# Fitting an antibody to Arp2/3 complex subunit 5

The surface this antibody covered was mostly helical, with exposed aromatic and aliphatic side chains, several charged residues and a loop at the end of the chain. It belonged to actin-related protein 2/3 complex subunit 5, from the yeast family Saccharomycetaceae. Nothing here was made or measured: both structures and binding effects were predicted.

Target sequence: MTDWRRIDIDAFDPDSGRLTAQDLVPPAASQPSPQELQARIAQLRSAGASGDFARGVQIAVSDPPYGADEQTKSQYLLAVLDLLTQVRQADIAGILQQLNRPQQDVLLKYLYRGMAVPEGQKQGGMLLAWFEKLTQQTGINPIVRFLSDRRTV

Starting antibody Fv: VH: QVQLQQSGAEVKKPGESLKISCEASGYSFTSYLIGWVRQMPGKGLEWMGIIDPGDSDTRYSPPFQGQVTITADRSITTAYLEWSSLKASDTAMYYCARLVFLPPKPGFDPWGQGTLVTVSS VL: DIQMTQSPDSLAVSLGERATINCESSQTDELEDLMKLFLAWYQQKPGQPPKLLISWASHRASGVPDRFSGSGSGTSFTLTISSLQAEDVAVYYCQQSLLLPFTFGQGTRLEIK

Modelled complex:
């Protein structure tokens, strides 16, 4: 939904800051409605079917469903992985050049989660190619940011 | 051959400053993080902190925040660990290690040979 | 902070026998599924620096003998030495690099029985 959700997650320390008056303000990521999520999955599938991968990837990594339950996150993950694995390796760099910094950070999260699940492991070579091309473009900065970011896709 | 070469052992008194070095060779220095690990005599490994040599972004484990300074000099591919005022409790072996982040084999590899720091009155 | 707890603290195993070292992560929420990608094992022989054995919970580093294997997922991970050799006398550490600060287990000392 909005970038301020990422900032607010970092601002709350569940060990020491849980009792602040701001704990009840929903700075946490909002949960998308089932209809909003299904519409986005349909957009990813449509982008894949039409070969519009740059737009598809931008949609996929924009405003991810951080607040969704695990089943919802897994459903969305599979749609993202299906999209990423359809892209030719030669086209990856061009797509990455169109991503802004927040989108790069979200992409990295999906690459890591994809490598941790069976569906992504079947396509591990493609996910590593995305990882390699991303780090060639960005260096290690998204990885450093990932190490401090507790929000999950 | 990727290698991390550390400076030699040090014998110091409490209150003295110290800067130990970790010289990297055989790889692109700014493409990987460098971490520092303490091992007190007879004890386990403690991660102290990590530096990105490309922009000097540095992160510390909480017990070491404000207690040491980690820096890097890209022109001589060297990372440093520095104390402004040593304590007897700083007596330990200190390792630098390169963090490989690329799947599927991330981890600290290689490690330097270690620098023994002895702080005693 | 993620605590990594190893068991046992020390272990004596006869030559040629199986040694098993366990590592438990305190990370139990949604991030626990990622831990295996950031779980490593290190060997430290007497008088030597640590050496990477296993990354990604189960992938052997270059030059590591086949008798070393890693397994596990979620919060529970295992290092196994299938047929102990004399040169395997060392302290073994698990380590997570999923979240800062990075943390090691307390170590497991392996000796020949």
């Amino acid at each position: 939904m909005t970038d301020w959700r990422r900032i607010d997650i970092d601002a709350f320390d569940p060990d020491s800051g849980r009792l602040t008056a701001q704990d009840l303000v929903p700075p946490a990521a909002s949960q998308p409605s089932p209809q909003e999520l299904q519409a986005r999955i349909a957009q990813l599938r449509s982008a894949g079917a039409s070969g519009d991968f740059a737009r598809g990837v931008q949609i996929a990594v924009s405003d991810p469903p951080y607040g969704a339950d695990e089943q919802t996150k897994s459903q969305y993950l599979l749609a993202v992985l299906d999209l990423l694995t359809q892209v030719r390796q030669a086209d990856i760099a061009g797509i990455l050049q169109q991503l802004n910094r927040p989108q790069q950070d979200v992409l990295l999260k999906y690459l890591y989660r994809g490598m941790a699940v069976p569906e992504g492991q079947k396509q591990g070579g493609m996910l590593l190619a995305w990882f390699e091309k991303l780090t060639q473009q960005t260096g290690i900065n998204p990885i450093v940011r990932f190490l401090s970011d507790r929000r999950t896709v | 051959q990727v290698q991390l070469q550390q400076s030699g052992a040090e014998v110091k008194k409490p209150g003295e400053s110290l800067k130990i070095s970790c010289e990297a060779s055989g790889y692109s220095f700014t493409s990987y993080l460098i971490g520092w690990v303490r091992q007190m005599p007879g004890k386990g490994l403690e991660w102290m902190g990590i530096i990105d040599p490309g922009d000097s972004d540095t992160r510390y484990s909480p017990p070491f925040q404000g207690q040491v300074t980690i820096t890097a000099d890209r022109s001589i591919t060297t990372a440093y660990l520095e104390w402004s005022s040593l304590k007897a409790s700083d007596t330990a072996m200190y390792y630098c290690a390169r963090l490989v982040f690329l799947p599927p084999k991330p981890g600290f590899d290689p490690w330097g040979q270690g620098t023994l720091v002895t702080v005693s009155s | 902070d993620i605590q990594m707890t190893q068991s046992p603290d020390s272990l004596a195993v006869s030559l040629g026998e199986r040694a098993t070292i366990n590592c438990e992560s305190s990370q139990t929420d949604e991030l626990e599924d990622l831990m295996k990608l950031f779980l490593a094992w290190y060997q430290q022989k007497p008088g030597q620096p640590p050496k990477l054995l296993i990354s990604w919970a189960s992938h052997r580093a270059s030059g590591v003998p086949d008798r070393f294997s890693g397994s596990g997922s979620g919060t529970s991970f295992t290092l196994t030495i299938s047929s102990l050799q004399a040169e395997d006398v060392a302290v073994y550490y698990c380590q997570q690099s999923l979240l800062l600060p990075f943390t090691f287990g307390q170590g497991t000392r392996l000796e020949i029985k």

Antibody residues are labelled heavy or light, and those without a chain label belong to the target. Numbering runs sequentially along each chain. Each variant was compared with the parent sequence, meaning the best design at that point.

## Heavy P103A + light L31F + light F102E

Incorporating these replacements was predicted to reduce affinity sharply. In the parent sequence, heavy P103 in CDR-H3 sat against M115, L128 and F131, light L31 in CDR-L1 against T152, and light F102 in CDR-L3 against L147.

The variant could not be placed reliably, so its contacts were unknown. A glutamate facing a target leucine and a smaller residue on a hydrophobic patch were both plausible liabilities, but neither was examined alone.

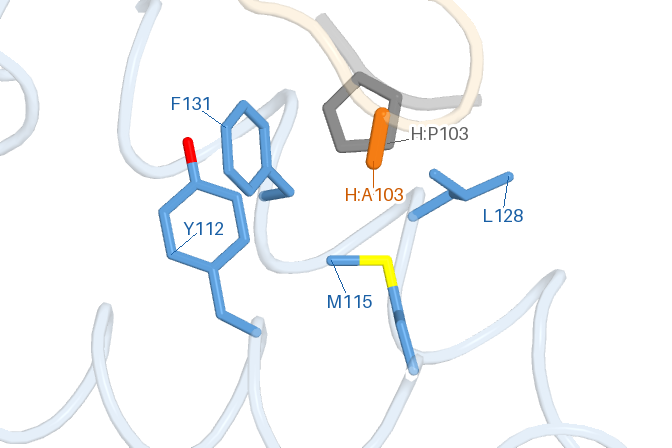
Heavy P103A laid onto the parent pose near Y112, M115, L128 and F131, with the old side chain gray, the new one orange and target residues blue. Throughout, dashed lines are the polar contacts of just the one model drawn; some don't hold up in repeat predictions, and the text doesn't count them.

## Heavy P104G

This replacement probably left the antibody binding just as tightly, according to the prediction, and it was not kept. Neither proline nor glycine at this CDR-H3 position made lasting contact with the target. Elsewhere, light K36 lost its hydrogen bond to the A116 backbone, which suggested that the bond contributed little.

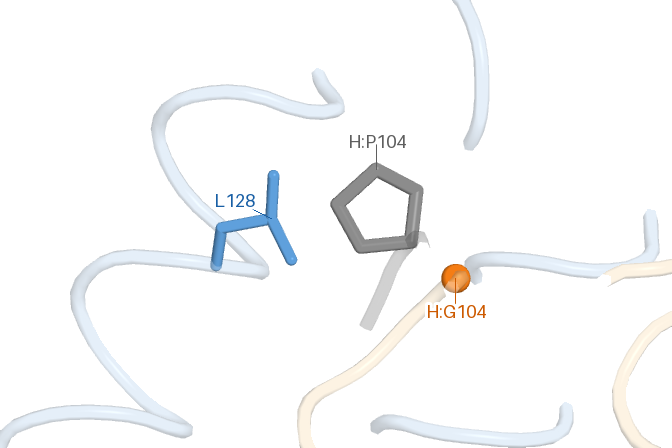
Heavy P104G near target L128.

## Heavy D52N

Given heavy D52N, the antibody was expected to bind better, and this variant became the parent sequence. The CDR-H2 aspartate had rested against I140. Asparagine kept that contact and added a hydrogen bond to N141.

The two side chains are nearly the same size, but the amide is neutral and can donate hydrogen bonds. The gain may have come from the new bond, from removing a charge beside an isoleucine, or from both.

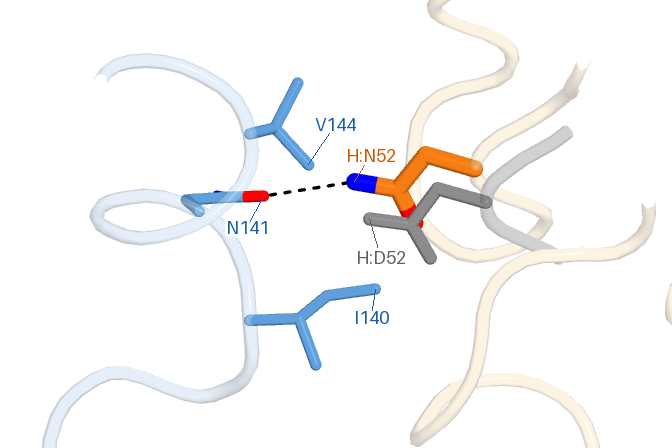
Heavy D52N with target I140, N141 and V144.

## Heavy Y32F + light L34T

For this pair, predicted binding moved downward. Heavy position 32, in CDR-H1, only grazed I140 with either ring. In CDR-L1, light L34 had leaned on Y112, whereas threonine lay against R113, and nearby light L37 lost contact with M115.

The shorter, more polar threonine may have supported this hydrophobic stretch less well, although the heavy replacement could not be cleared of a role.

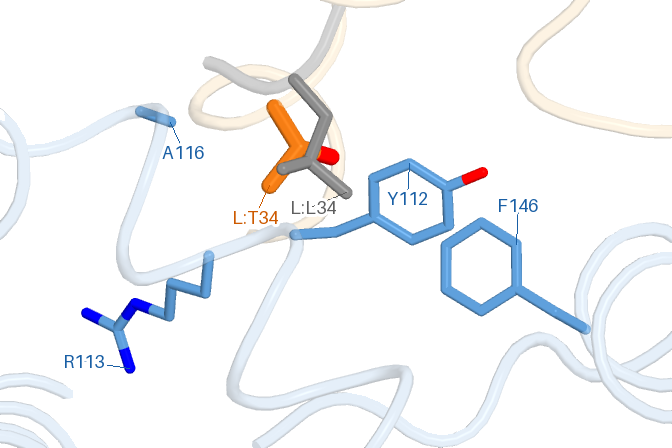
Light L34T with target Y112, R113, A116 and F146.

## Light F38R + light L99T + light L100R

Incorporating this set greatly reduced computed affinity. Light F38 in CDR-L1 had touched Y112 and F146. In CDR-L3, light L99 had lain along R150, while light L100 met L147 through both packing and a hydrogen bond between backbones.

No dependable pose emerged for the variant. The likeliest difficulty was that arginines, whose charges are costly to bury, had replaced residues facing nonpolar surface.

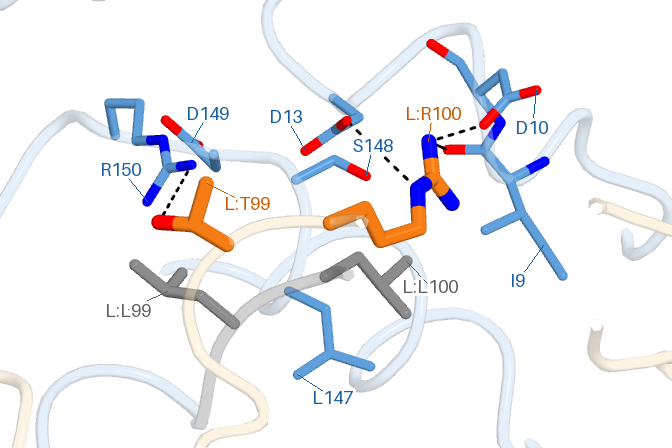
Light L100R and light L99T, with target residues including L147, S148, D149 and R150.

## Heavy L102Y + heavy P103S + light F38M

These replacements probably left the modelled antibody binding less tightly. Tyrosine at heavy 102 contacted T135, where leucine had contacted F131. Serine at heavy 103 gave up the proline's hold on M115, L128 and F131, while methionine at light 38 still reached Y112 and F146.

Losing the proline was the most visible cost, since a small polar serine offers little to a hydrophobic patch. With the replacements bundled, that remained an inference.

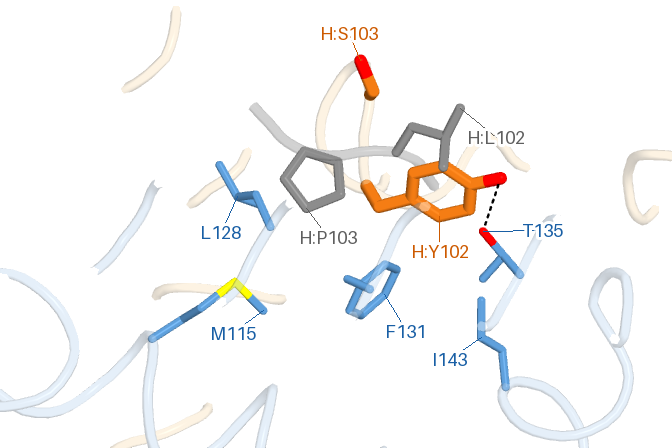
Heavy L102Y and heavy P103S with target M115, L128, F131, T135 and I143.

## Heavy S31Q + light K36R

Given this pair, the antibody was predicted to bind much as before, so the parent sequence stayed. Serine at heavy 31, in CDR-H1, had brushed I140, and the longer glutamine brushed T135 and G139 as well. In CDR-L1, lysine at light 36 had rested on A116, while arginine hydrogen-bonded to its backbone. Glancing contacts and an exchange of basic residues apparently added little overall.

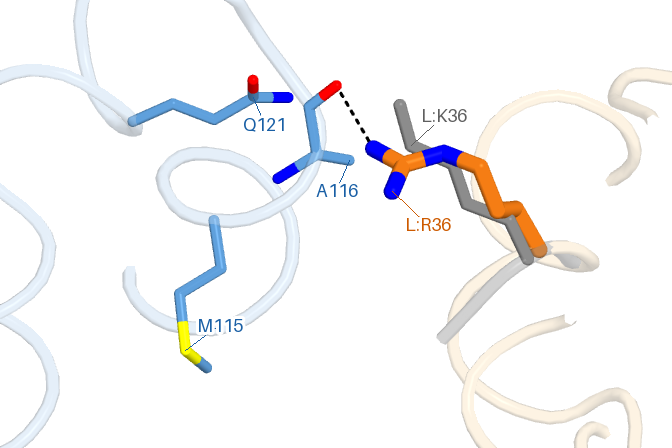
Light K36R with target M115, A116 and Q121.

## Light D33E + light L99R

The direction of predicted binding was upward, and both replacements joined heavy D52N in the parent sequence. Light D33 in CDR-L1 had sat near E70, another negative charge. Glutamate, one carbon longer, formed a salt bridge with R113.

At light 99, a leucine lying against R150 became an arginine close to that same positive charge, which did not explain a gain. The salt bridge was the more plausible source, though neither replacement was isolated.

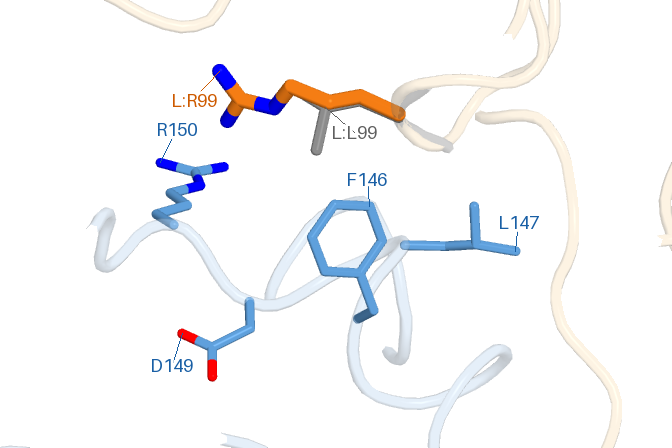
Light L99R with target F146, L147, D149 and R150.

## Light F38V

Incorporating light F38V lowered predicted affinity. Phenylalanine had spanned the rings of Y112 and F146, and valine made no persistent contact at all. Hydrophobic character alone seemed insufficient here. The position apparently needed reach, consistent with the longer methionine having preserved those contacts earlier.

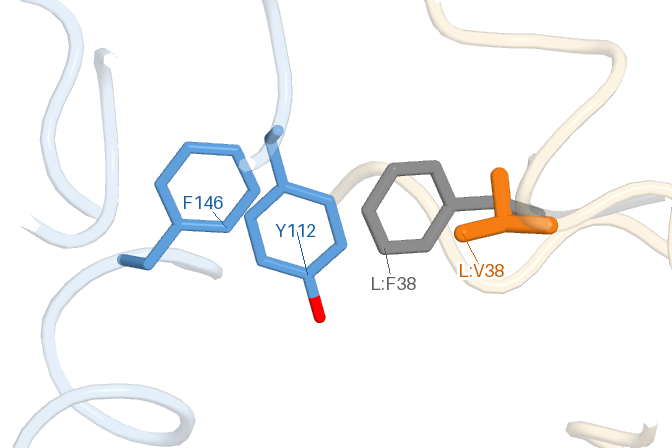
Light F38V with target Y112 and F146.

## Light L37R + light L98I + light F102L

By the prediction, this set probably left the antibody binding far less tightly. Light L37 had covered Y112, M115 and A116, but arginine retained only A116. In CDR-L3, isoleucine at light 98 merely skimmed F146 and L147 where leucine had pressed on F146, and leucine at light 102 lost the phenylalanine's contact with L147.

The pose also shifted. Heavy F101 gained a backbone hydrogen bond to Y112, but heavy P103 left L128 and light E30 lost its hydrogen bond to T152. Poorer hydrophobic fit in several places likely added up.

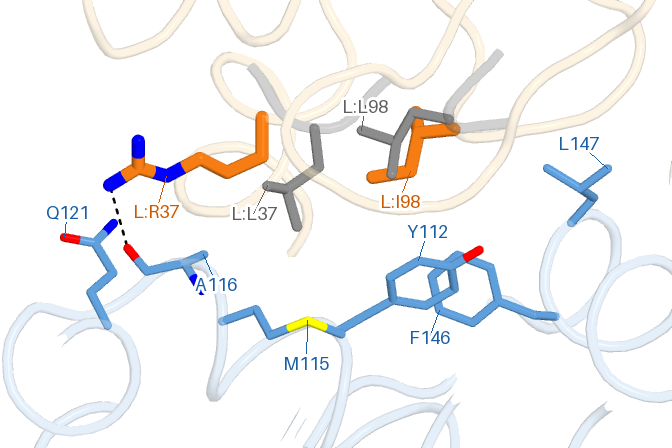
Light L37R and light L98I with target Y112, M115, A116, Q121, F146 and L147.

## Heavy R59T

With heavy R59T, the antibody was expected to bind about as well, and the parent sequence kept its arginine. That CDR-H2 residue had hydrogen-bonded to S148, while threonine had no stable target partner. The bond appeared dispensable, perhaps because water could satisfy the serine equally well.

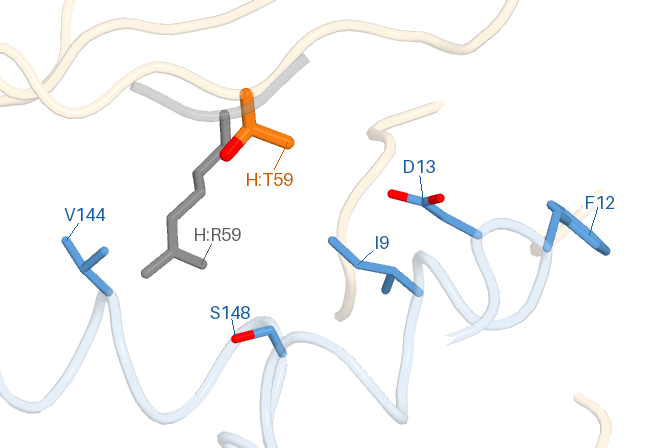
Heavy R59T with target I9, F12, D13, V144 and S148.

## Light P101V

Here computed binding went steeply downward. Neither proline nor valine at this CDR-L3 position held a target contact, yet the pose moved. Light L98 lost F146, light F102 lost L147 and light L31 lost T152, while light F38 picked up L147.

Proline restricts the backbone, so it may have held the loop in a shape that presented its neighbours to the target. A residue can matter without touching the other protein.

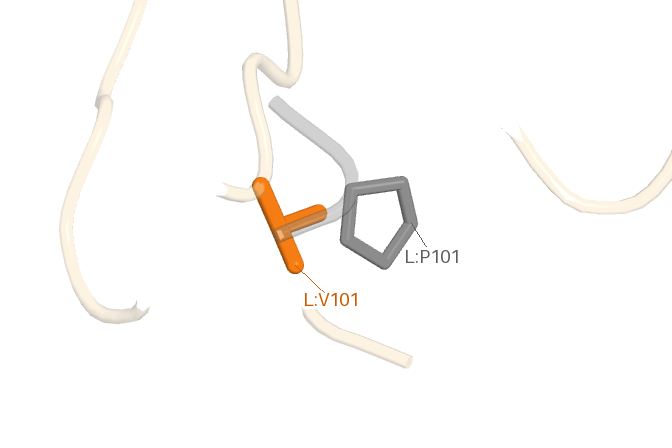
Light P101V, with the old antibody laid onto the new pose and no target residue close enough to draw.

## Heavy D55G + light L34Y

Incorporating this pair cut predicted affinity by a large margin. Heavy D55 in CDR-H2 had only grazed N141, and glycine lost even that. Tyrosine at light 34 lay against R113 as leucine had, but light L37 came away from M115, just as in the variant containing light L34T.

These modest changes did not explain the size of the drop. Crowding by the tyrosine or loosening of the loop by glycine were possibilities.

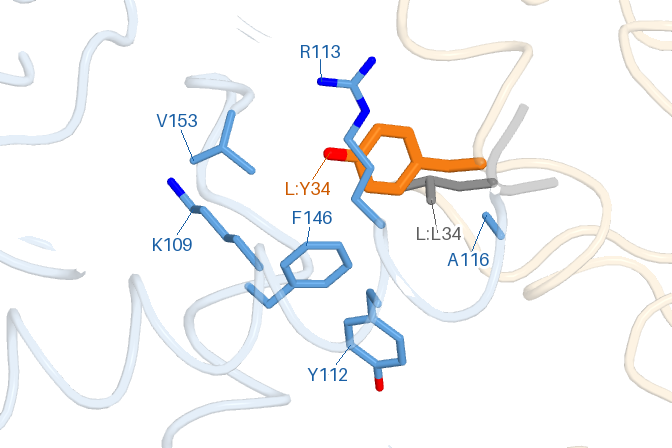
Light L34Y with target K109, Y112, R113, A116, F146 and V153.

## Heavy F101W + heavy L102R + light L31H

These replacements probably left the modelled antibody binding more tightly, and all were carried forward. Heavy F101 in CDR-H3 had touched I143 and L147, whereas the larger tryptophan spread across F131, T135, I140 and I143. Heavy L102 had rested on F131 and T135, and arginine only brushed E132 and T135.

Histidine at light 31 traded the leucine's T152 contact for packing against R113 and V153, with hydrogen bonds to E70 and the V153 backbone. The pose shifted, and light E30 lost its hydrogen bond to T152. A broad ring on nonpolar surface and a polar ring among charged groups both made chemical sense, but the credit could not be divided.

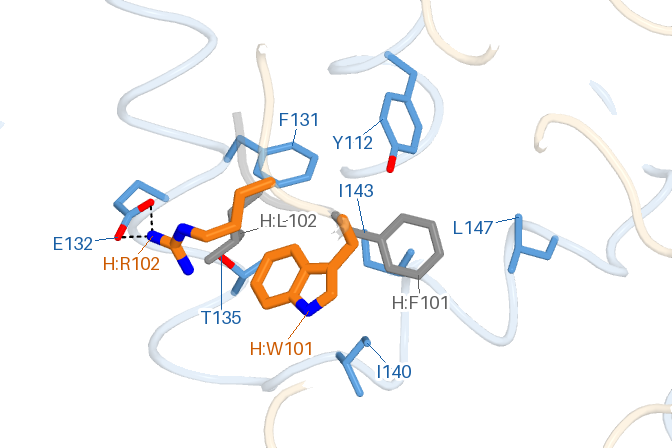
Heavy F101W and heavy L102R, with target residues including F131, E132, T135, I140 and I143.

## Heavy L33P + light R99I

Given this pair, the antibody was predicted to bind worse. Heavy L33 in CDR-H1 had contacted I140 and V144, and proline kept only I140. Isoleucine at light 99 still lay against R150 without the charge repulsion, and light L100 gained a backbone hydrogen bond to R150.

Since the light chain changes looked favorable, suspicion fell on the proline, which shortened the reach and may have strained the backbone. It was not tried alone.

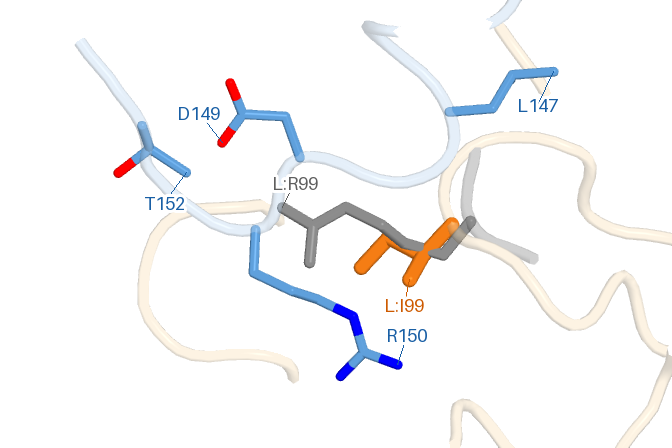
Light R99I with target L147, D149, R150 and T152.

## Heavy D52N + heavy F101W + heavy L102R + light L31H + light D33E + light L99R

The best design overall carried these replacements. It was predicted to bind far better than the starting antibody, and its interface was modelled with confidence.

Final sequence: VH: QVQLQQSGAEVKKPGESLKISCEASGYSFTSYLIGWVRQMPGKGLEWMGIINPGDSDTRYSPPFQGQVTITADRSITTAYLEWSSLKASDTAMYYCARLVWRPPKPGFDPWGQGTLVTVSS VL: DIQMTQSPDSLAVSLGERATINCESSQTDEHEELMKLFLAWYQQKPGQPPKLLISWASHRASGVPDRFSGSGSGTSFTLTISSLQAEDVAVYYCQQSLRLPFTFGQGTRLEIK

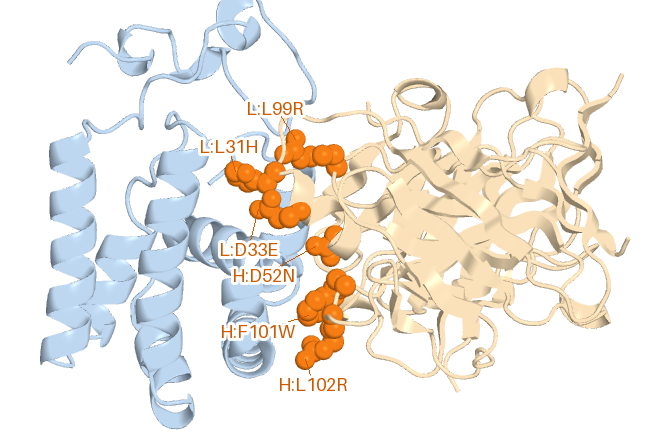
The whole final complex, with the target pale blue, the antibody pale orange and side chains that differ from the start as orange spheres.

## What this target wanted from a binder

The predictions favored broad hydrophobic coverage from both chains. Heavy W101 covered F131, T135, I140 and I143, heavy P103 met M115, L128 and F131, and heavy L33 reached I140 and V144. Light L34, light L37 and light F38 gathered around Y112, while light L98, light L100 and light F102 covered F146 and L147. The clearest single-replacement evidence supported a large side chain at light 38 and proline at light 101.

Around that core, they favored matched polar groups: a neutral amide at heavy 52 beside N141 and, within combinations, glutamate at light 33 for R113 and histidine at light 31 for E70 and V153. Heavy 31, heavy 59, heavy 104 and light 36 tolerated the replacements tried.

The predictions generally disfavored variants that shortened core side chains or put charges on the surface formed by Y112, M115, F146 and L147. Those replacing light L34 or light P101 also fared poorly, so both looked worth preserving.